The target was ribose-5-phosphate isomerase from a Parcubacteria group bacterium, possibly a single domain of the protein.

Target sequence: MMIFIGSDHRGFELKRFIKNYLVSNVRAPAIDHGPAEYESHDDYVDFAQKVVEGVLEDPWQNRGILICGSGHGMEMTANKYKGIRAVLGFNIAVAQQSREHEDANVLVLPSDWLKPDEAATIVHAWLSTEYGAAERNQRRLDKLSKIEEKNFK

The site combined a nonpolar patch (strand residues M2 and F4, helix residue V23, and loop residues P29 and I31) with the charged side chains of R27, E57 and D58. An 88-residue minibinder met it through helices 1 and 4. All structures and binding outcomes here were computed, and none was measured in an assay.

Starting binder: NEAVEKRRAELVESVESLLDVEDVEGLANKYKEAARSSKTEEELRAEVKKILSETPLKEKKLAKYLDTFAEFLGDAAVRYQNAIRAAQ

Folding the sequences together gives this model.
């Protein structure tokens, strides 16, 4: 499992905290696609694209973590890519259900609303939760995949 | 020494969690021997990266991110080296 991480300027400090958490508590380094330094005028799209492209190298095994202020821009950007299932992880239950039901491969963290310890707990729970391949979940994902095949040529 | 054993266990876990190899203990022993034989942190990090680059990896994409993995394993090896030296 490869973990990719990125943020914009608003998520920069939380990204640093999450990277350290992953090394110390999960024993898994994240590939940081930026930014390396705080820049108040950066564009979240640039970093989301790099993270998503890393996840797409093996979307079944790879995971992406995207961090910005509200999370909406990162979530929308990531979901423009075929094979990405990005979700806004504003609490543990939402993050876990996104894995169990939606086979989410990208987690988006809204730094404006999460304390570092809360965000770290959400990430840990999300990475630890397996997809539940119940018939109803797979049927719905198959329909979603058909939409992707038609719209992402 | 308790601190030495803690850092040894962390090094083994770092190898196991990051790399898909059949002989985790054998590979971790190479990093532990590098920690014993290297004189400086710089030398140790270079030896860890060399050992990693020579390690057959089942996942070819892991080689693409070699520097990140070498830094992660290097950090664990340096902590182990520091614990050994503090115990002497």
């Amino acid at each position: 499992m490869m973990i990719f991480i990125g943020s914009d300027h608003r998520g920069f400090e939380l990204k640093r905290f999450i990277k350290n958490y992953l090394v110390s508590n999960v024993r898994a380094p994240a590939i940081d696609h930026g930014p390396a330094e705080y820049e108040s005028h950066d564009d979240y799209v640039d970093f989301a694209q790099k993270v998503v492209e890393g996840v797409l190298e093996d979307p079944w095994q790879n995971r992406g973590i995207l961090i910005c202020g509200s999370g909406h821009g990162m979530e929308m950007t990531a979901n423009k890519y075929k094979g990405i299932r990005a979700v806004l992880g504003f609490n543990i239950a939402v993050a876990q259900q996104s894995r169990e039901h939606e086979d989410a491969n990208v987690l988006v963290l809204p730094s404006d609303w999460l304390k570092p310890d809360e965000a770290a707990t959400i990430v840990h729970a999300w990475l630890s939760t397996e997809y539940g391949a119940a018939e109803r979940n797979q049927r719905r994902l198959d329909k979603l995949s058909k939409i992707e095949e038609k719209n992402f040529k | 020494n308790e601190a030495v054993e803690k850092r040894r266990a962390e090094l083994v876990e770092s190898v196991e969690s990051l790399l898909d190899v059949e002989d985790v203990e054998g590979l971790a022993n190479k990093y532990k021997e590098a920690a014993r034989s290297s004189k400086t942190e710089e030398e140790l990090r270079a030896e860890v990266k060399k050992i990693l680059s020579e390690t057959p990896l089942k996942e070819k994409k892991l080689a693409k991110y070699l520097d990140t993995f070498a830094e992660f394993l290097g950090d664990a090896a340096v902590r182990y080296q520091n614990a050994i030296r503090a115990a002497q």

Each step made substitutions in the incumbent, the best binder up to that point.

## Step 1: Y65F and T68I

Y65F with T68I, both in helix 4, was computed to be strongly unfavorable. Y65 had lain against target M2, F4 and I31 and hydrogen-bonded to E57, while T68 had touched I31. The variant had no reliable placement and was dropped. Each substitution removed a hydroxyl, but their effects could not be separated.

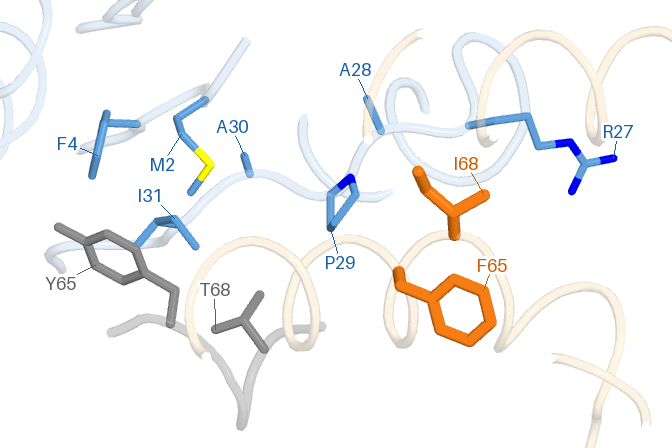
Y65F and T68I overlaid on the earlier pose near target M2, F4, P29 and I31, with old side chains gray, new ones orange and target residues blue. These views use one predicted model apiece and draw its polar contacts as dashes; the discussion ignores those that don't recur across predictions.

## Step 2: E25K

E25K left computed binding essentially unchanged. Neither side chain at this helix 2 position made lasting contact with the target, which probably explains why the charge reversal mattered little. Binder F69 lost its contact with target P29, and the incumbent stayed.

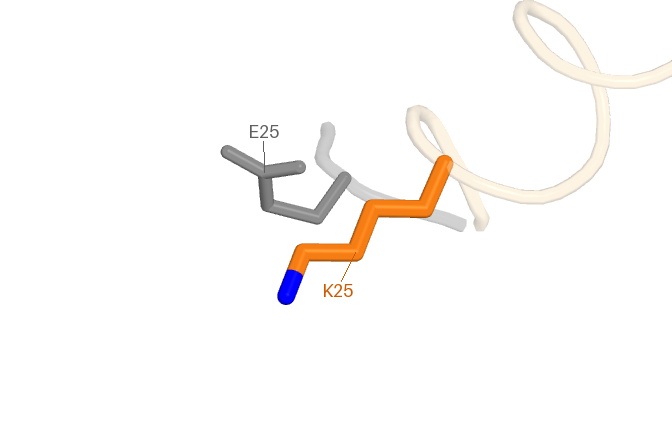
E25K, with no target residue near enough to draw.

## Step 3: K61N and T68V

With K61N and T68V in helix 4, computed binding went down sharply. K61 had formed a salt bridge with target D58, and T68 had rested on I31. The variant could not be docked with confidence, so this step did not show which substitution was responsible. Neither was kept.

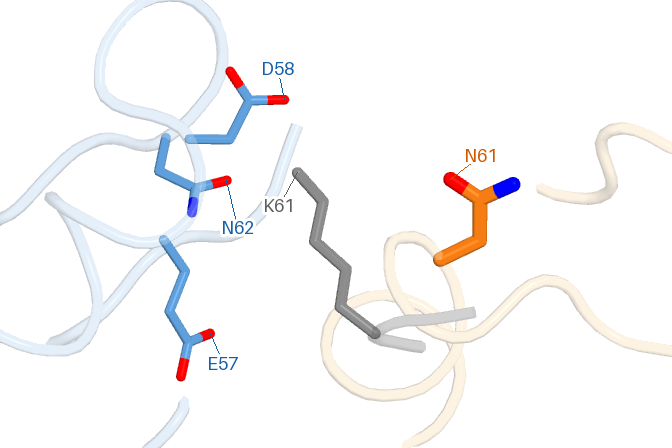
K61N overlaid on the earlier pose, beside target E57 and D58.

## Step 4: K61N

K61N alone was computed to be about neutral. The salt bridge to target D58 gave way to a faint contact with E57, so the bridge seemed dispensable, and suspicion for step 3 shifted to T68V. The incumbent was retained.

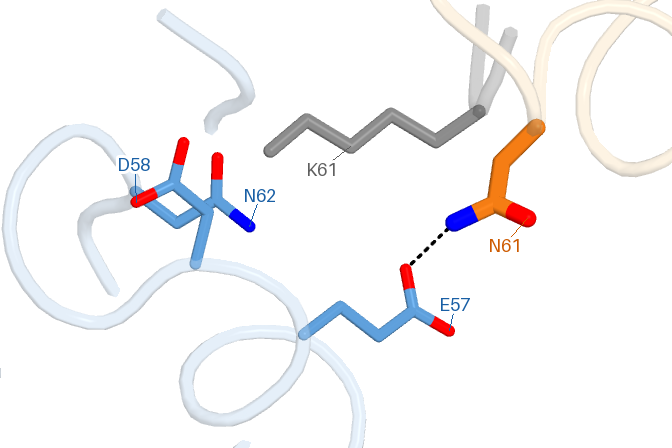
K61N beside target E57 and D58.

## Step 5: S14D and K61N

Computed binding went up when S14D accompanied K61N, and the variant became the incumbent. In helix 1, S14 had made no lasting contact, whereas D14 grazed target R27. N61 brushed target M2 and E57. Elsewhere, binder T68 gained contact with target P29, and binder S17 lost its hydrogen bond to the R27 backbone. Since K61N alone had been neutral, the gain probably came from placing a carboxylate near the arginine.

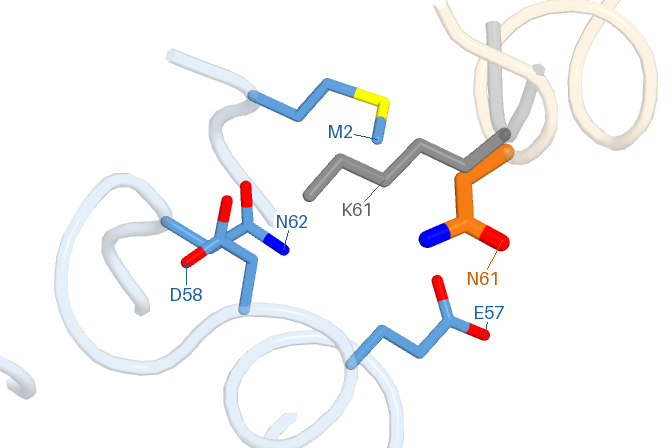
K61N beside target M2, E57 and D58.

## Step 6: E10D, N61E and Y65W

Together, E10D, N61E and Y65W were computed to be highly unfavorable. No dependable pose emerged, and the set was discarded. E10D shortened a helix 1 side chain that had been salt-bridged to target R27, and N61E put an acid near target E57. Y65W replaced the tyrosine hydrogen-bonded to E57 with a bulkier ring. Any of these could have contributed.

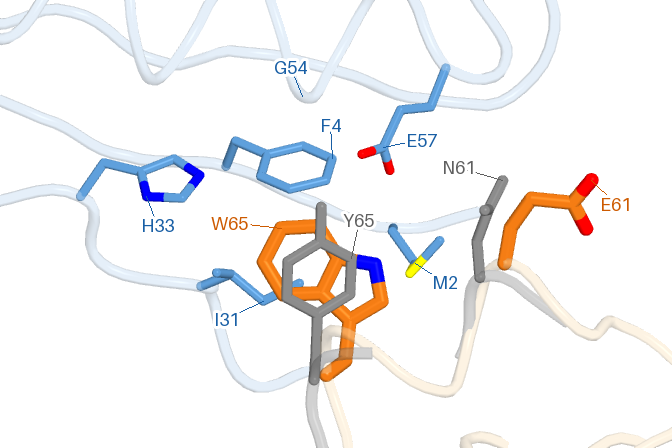
Y65W and N61E overlaid on the earlier pose, among target M2, F4, I31 and E57.

## Step 7: F69Y

F69Y was computed to be favorable and was carried forward. Both rings at this helix 4 position lay against target P29, as aromatic rings often do with proline. The contacts did not reveal why the added hydroxyl helped.

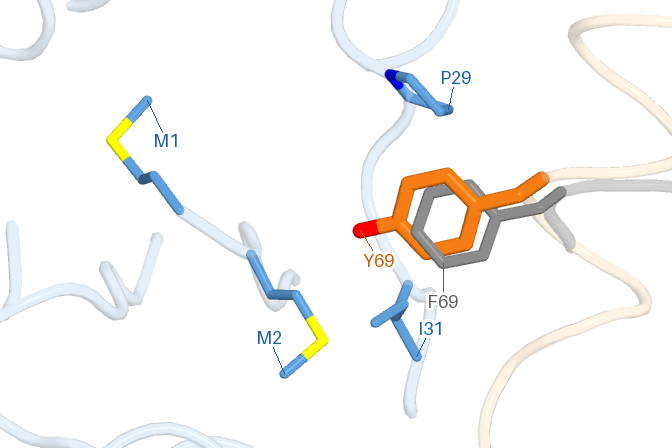
F69Y near target M2, P29 and I31.

## Step 8: D14W

D14W sent computed binding far down. In the incumbent, D14 had by now formed a salt bridge with target R27, while the tryptophan variant had no trustworthy pose. Lost charge pairing, added bulk or both were plausible causes, and D14 stayed.

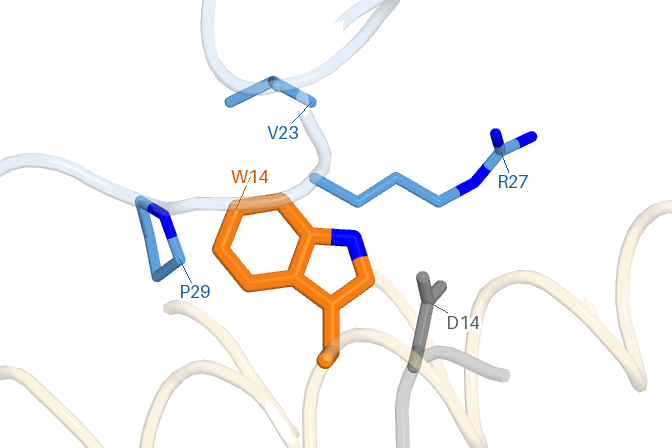
D14W near target V23, R27 and P29.

## Step 9: L73F

The helix 4 substitution L73F was computed to be very unfavorable. L73 had no lasting contact with the target, so the interface did not explain why the placement became uncertain. The larger ring may have disturbed the binder's own packing, and leucine was retained.

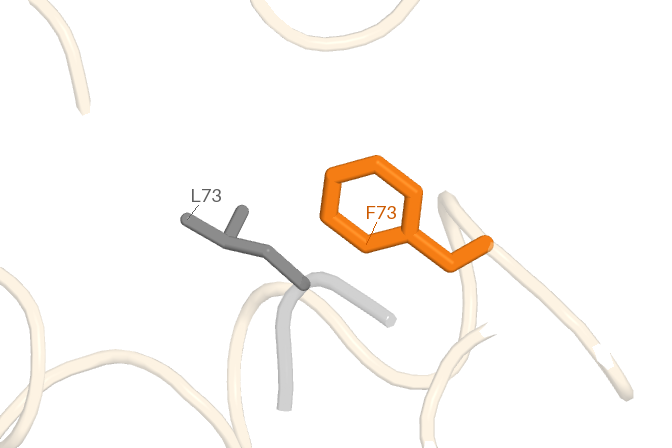
L73F overlaid on the earlier pose, with no target residue near enough to draw.

## Step 10: K64Q, F72L and A76Q

Computed binding went down steeply with K64Q, F72L and A76Q, all in helix 4. K64 had paired with target E57, F72 had spanned V23, R27 and P29, and A76 had just reached R27. Removing a charge, shrinking the ring's footprint or crowding the arginine could each explain why no convincing pose remained. All three substitutions were dropped.

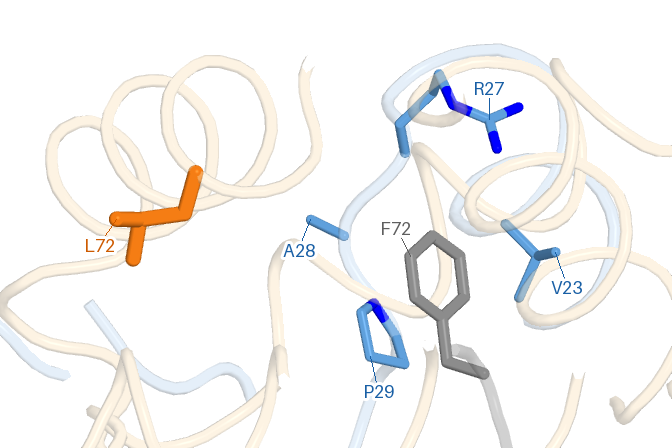
F72L overlaid on the earlier pose, near target V23, R27 and P29.

## Step 11: E59L, N61D and Y69D

E59L, N61D and Y69D together were computed to be markedly unfavorable, and the incumbent stood. E59L removed a loop charge close to the similarly charged target D58. However, N61D added an acid near target E57, and Y69D exchanged the ring on P29 for a carboxylate. Those two changes may have outweighed any relief, though the pose was too uncertain to tell.

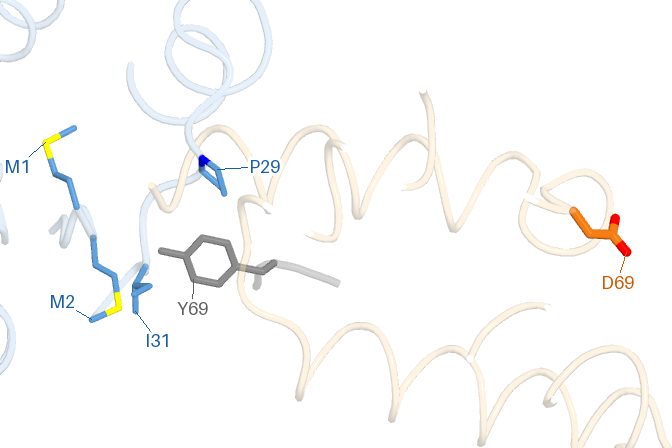
Y69D overlaid on the earlier pose, near target M2, P29 and I31.

## Step 12: Y69M and A76K

Under Y69M and A76K, computed binding went down by a wide margin. The first took the aromatic ring off target P29, and the second put a positive charge near R27. Either could have cost the variant a reliable placement, and neither was kept.

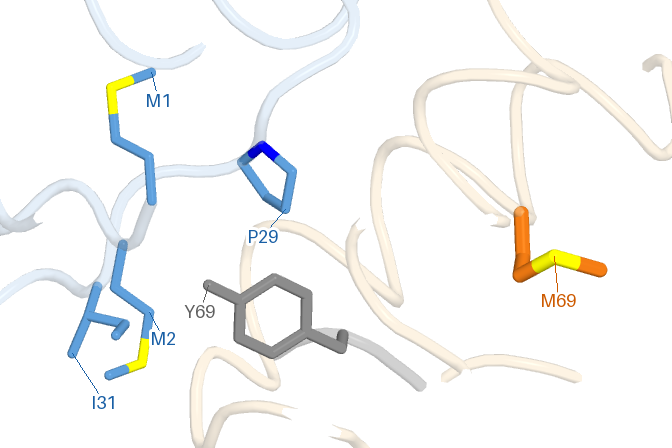
Y69M overlaid on the earlier pose, near target M2, P29 and I31.

## Step 13: E10Q, N29D and K32A

The combination of E10Q, N29D and K32A was computed to be favorable and became the incumbent. Q10 lay along target R27, as E10 had, while binder positions 29 and 32 in helix 2 stayed clear of the target. The contacts did not explain the gain or single out a substitution.

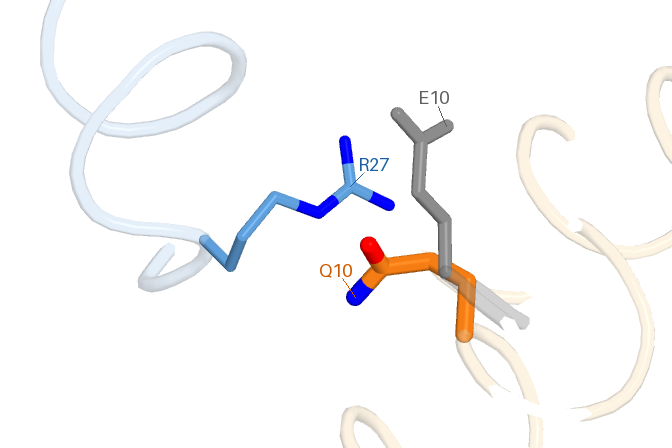
E10Q beside target R27.

## Step 14: T68V

T68V on its own drove computed binding far down. Valine touched target P29 and I31 just as threonine had, and binder E13 even gained a salt bridge to R27, so the contacts did not account for the drop. The two side chains are similar in shape, suggesting a role for the threonine hydroxyl that would also fit steps 1 and 3. T68 stayed.

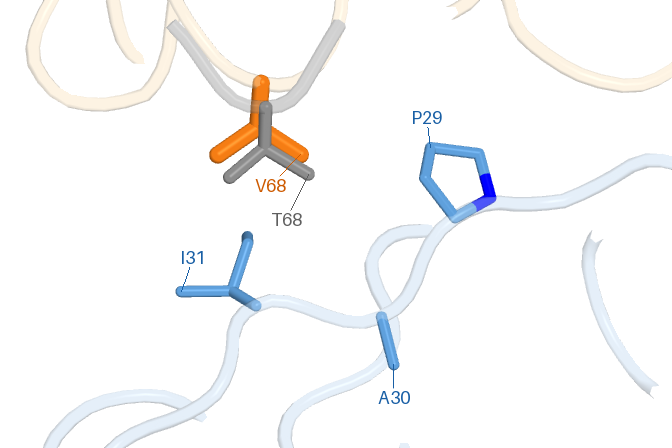
T68V beside target P29, A30 and I31.

## Step 15: F72Q

F72Q was computed to be severely unfavorable and was rejected. The phenylalanine had covered target V23, R27 and P29, and with glutamine the binder found no credible pose. A broad nonpolar ring probably suited this surface better than a flexible amide, in line with the loss in the step that included F72L.

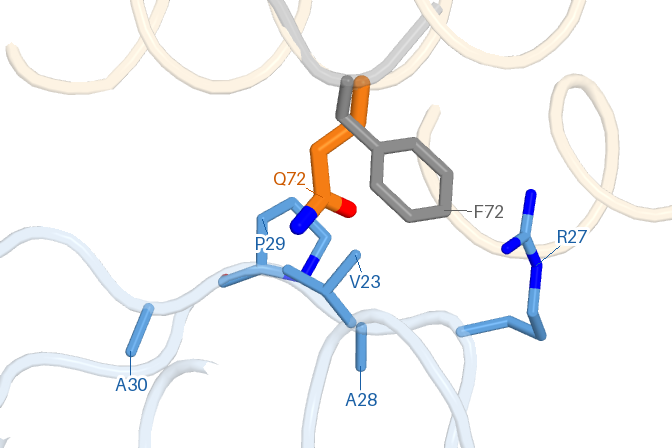
F72Q overlaid on the earlier pose, near target V23, R27 and P29.

## The final design

The best design came from step 13 and carried E10Q, S14D, N29D, K32A, K61N and F69Y. Its computed binding was far above that of the starting binder, and its interface was predicted with confidence.

Final binder: NEAVEKRRAQLVEDVESLLDVEDVEGLADKYAEAARSSKTEEELRAEVKKILSETPLKEKNLAKYLDTYAEFLGDAAVRYQNAIRAAQ

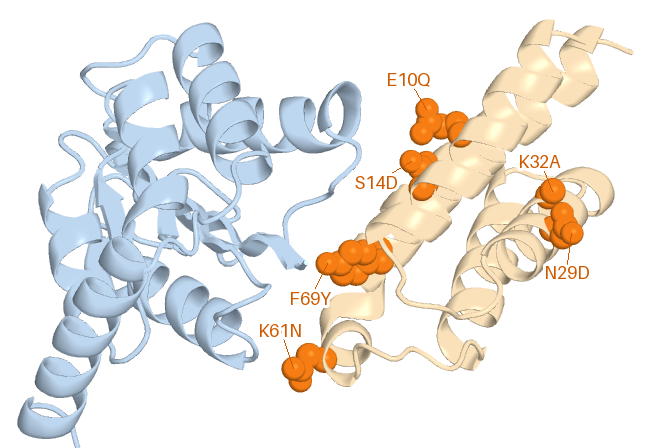
The final complex, with the target pale blue, the binder pale orange and side chains that differ from the start as orange spheres.

## What this target wants

The predictions favored an aromatic face on binder helix 4: Y65 over target M2, F4 and I31, Y69 on M2 and P29, and F72 across V23, R27 and P29. Among these rings, position 68 preferred threonine to valine. Binder L18 also touched P29, though it was never varied.

At the edges, the favored design paired binder D14 with target R27 and laid Q10 alongside. Target E57 received a salt bridge from binder K64 and a hydrogen bond from Y65, although neither position was changed alone. The bridge from binder position 61 to target D58 appeared optional.

The predictions argued most directly against tryptophan at binder position 14, valine at 68, glutamine at 72 and phenylalanine at 73. Acids at 61, nonaromatic residues at 69 and larger side chains at 76 also appeared only in unfavorable variants, but always in combination, so the case against them was weaker.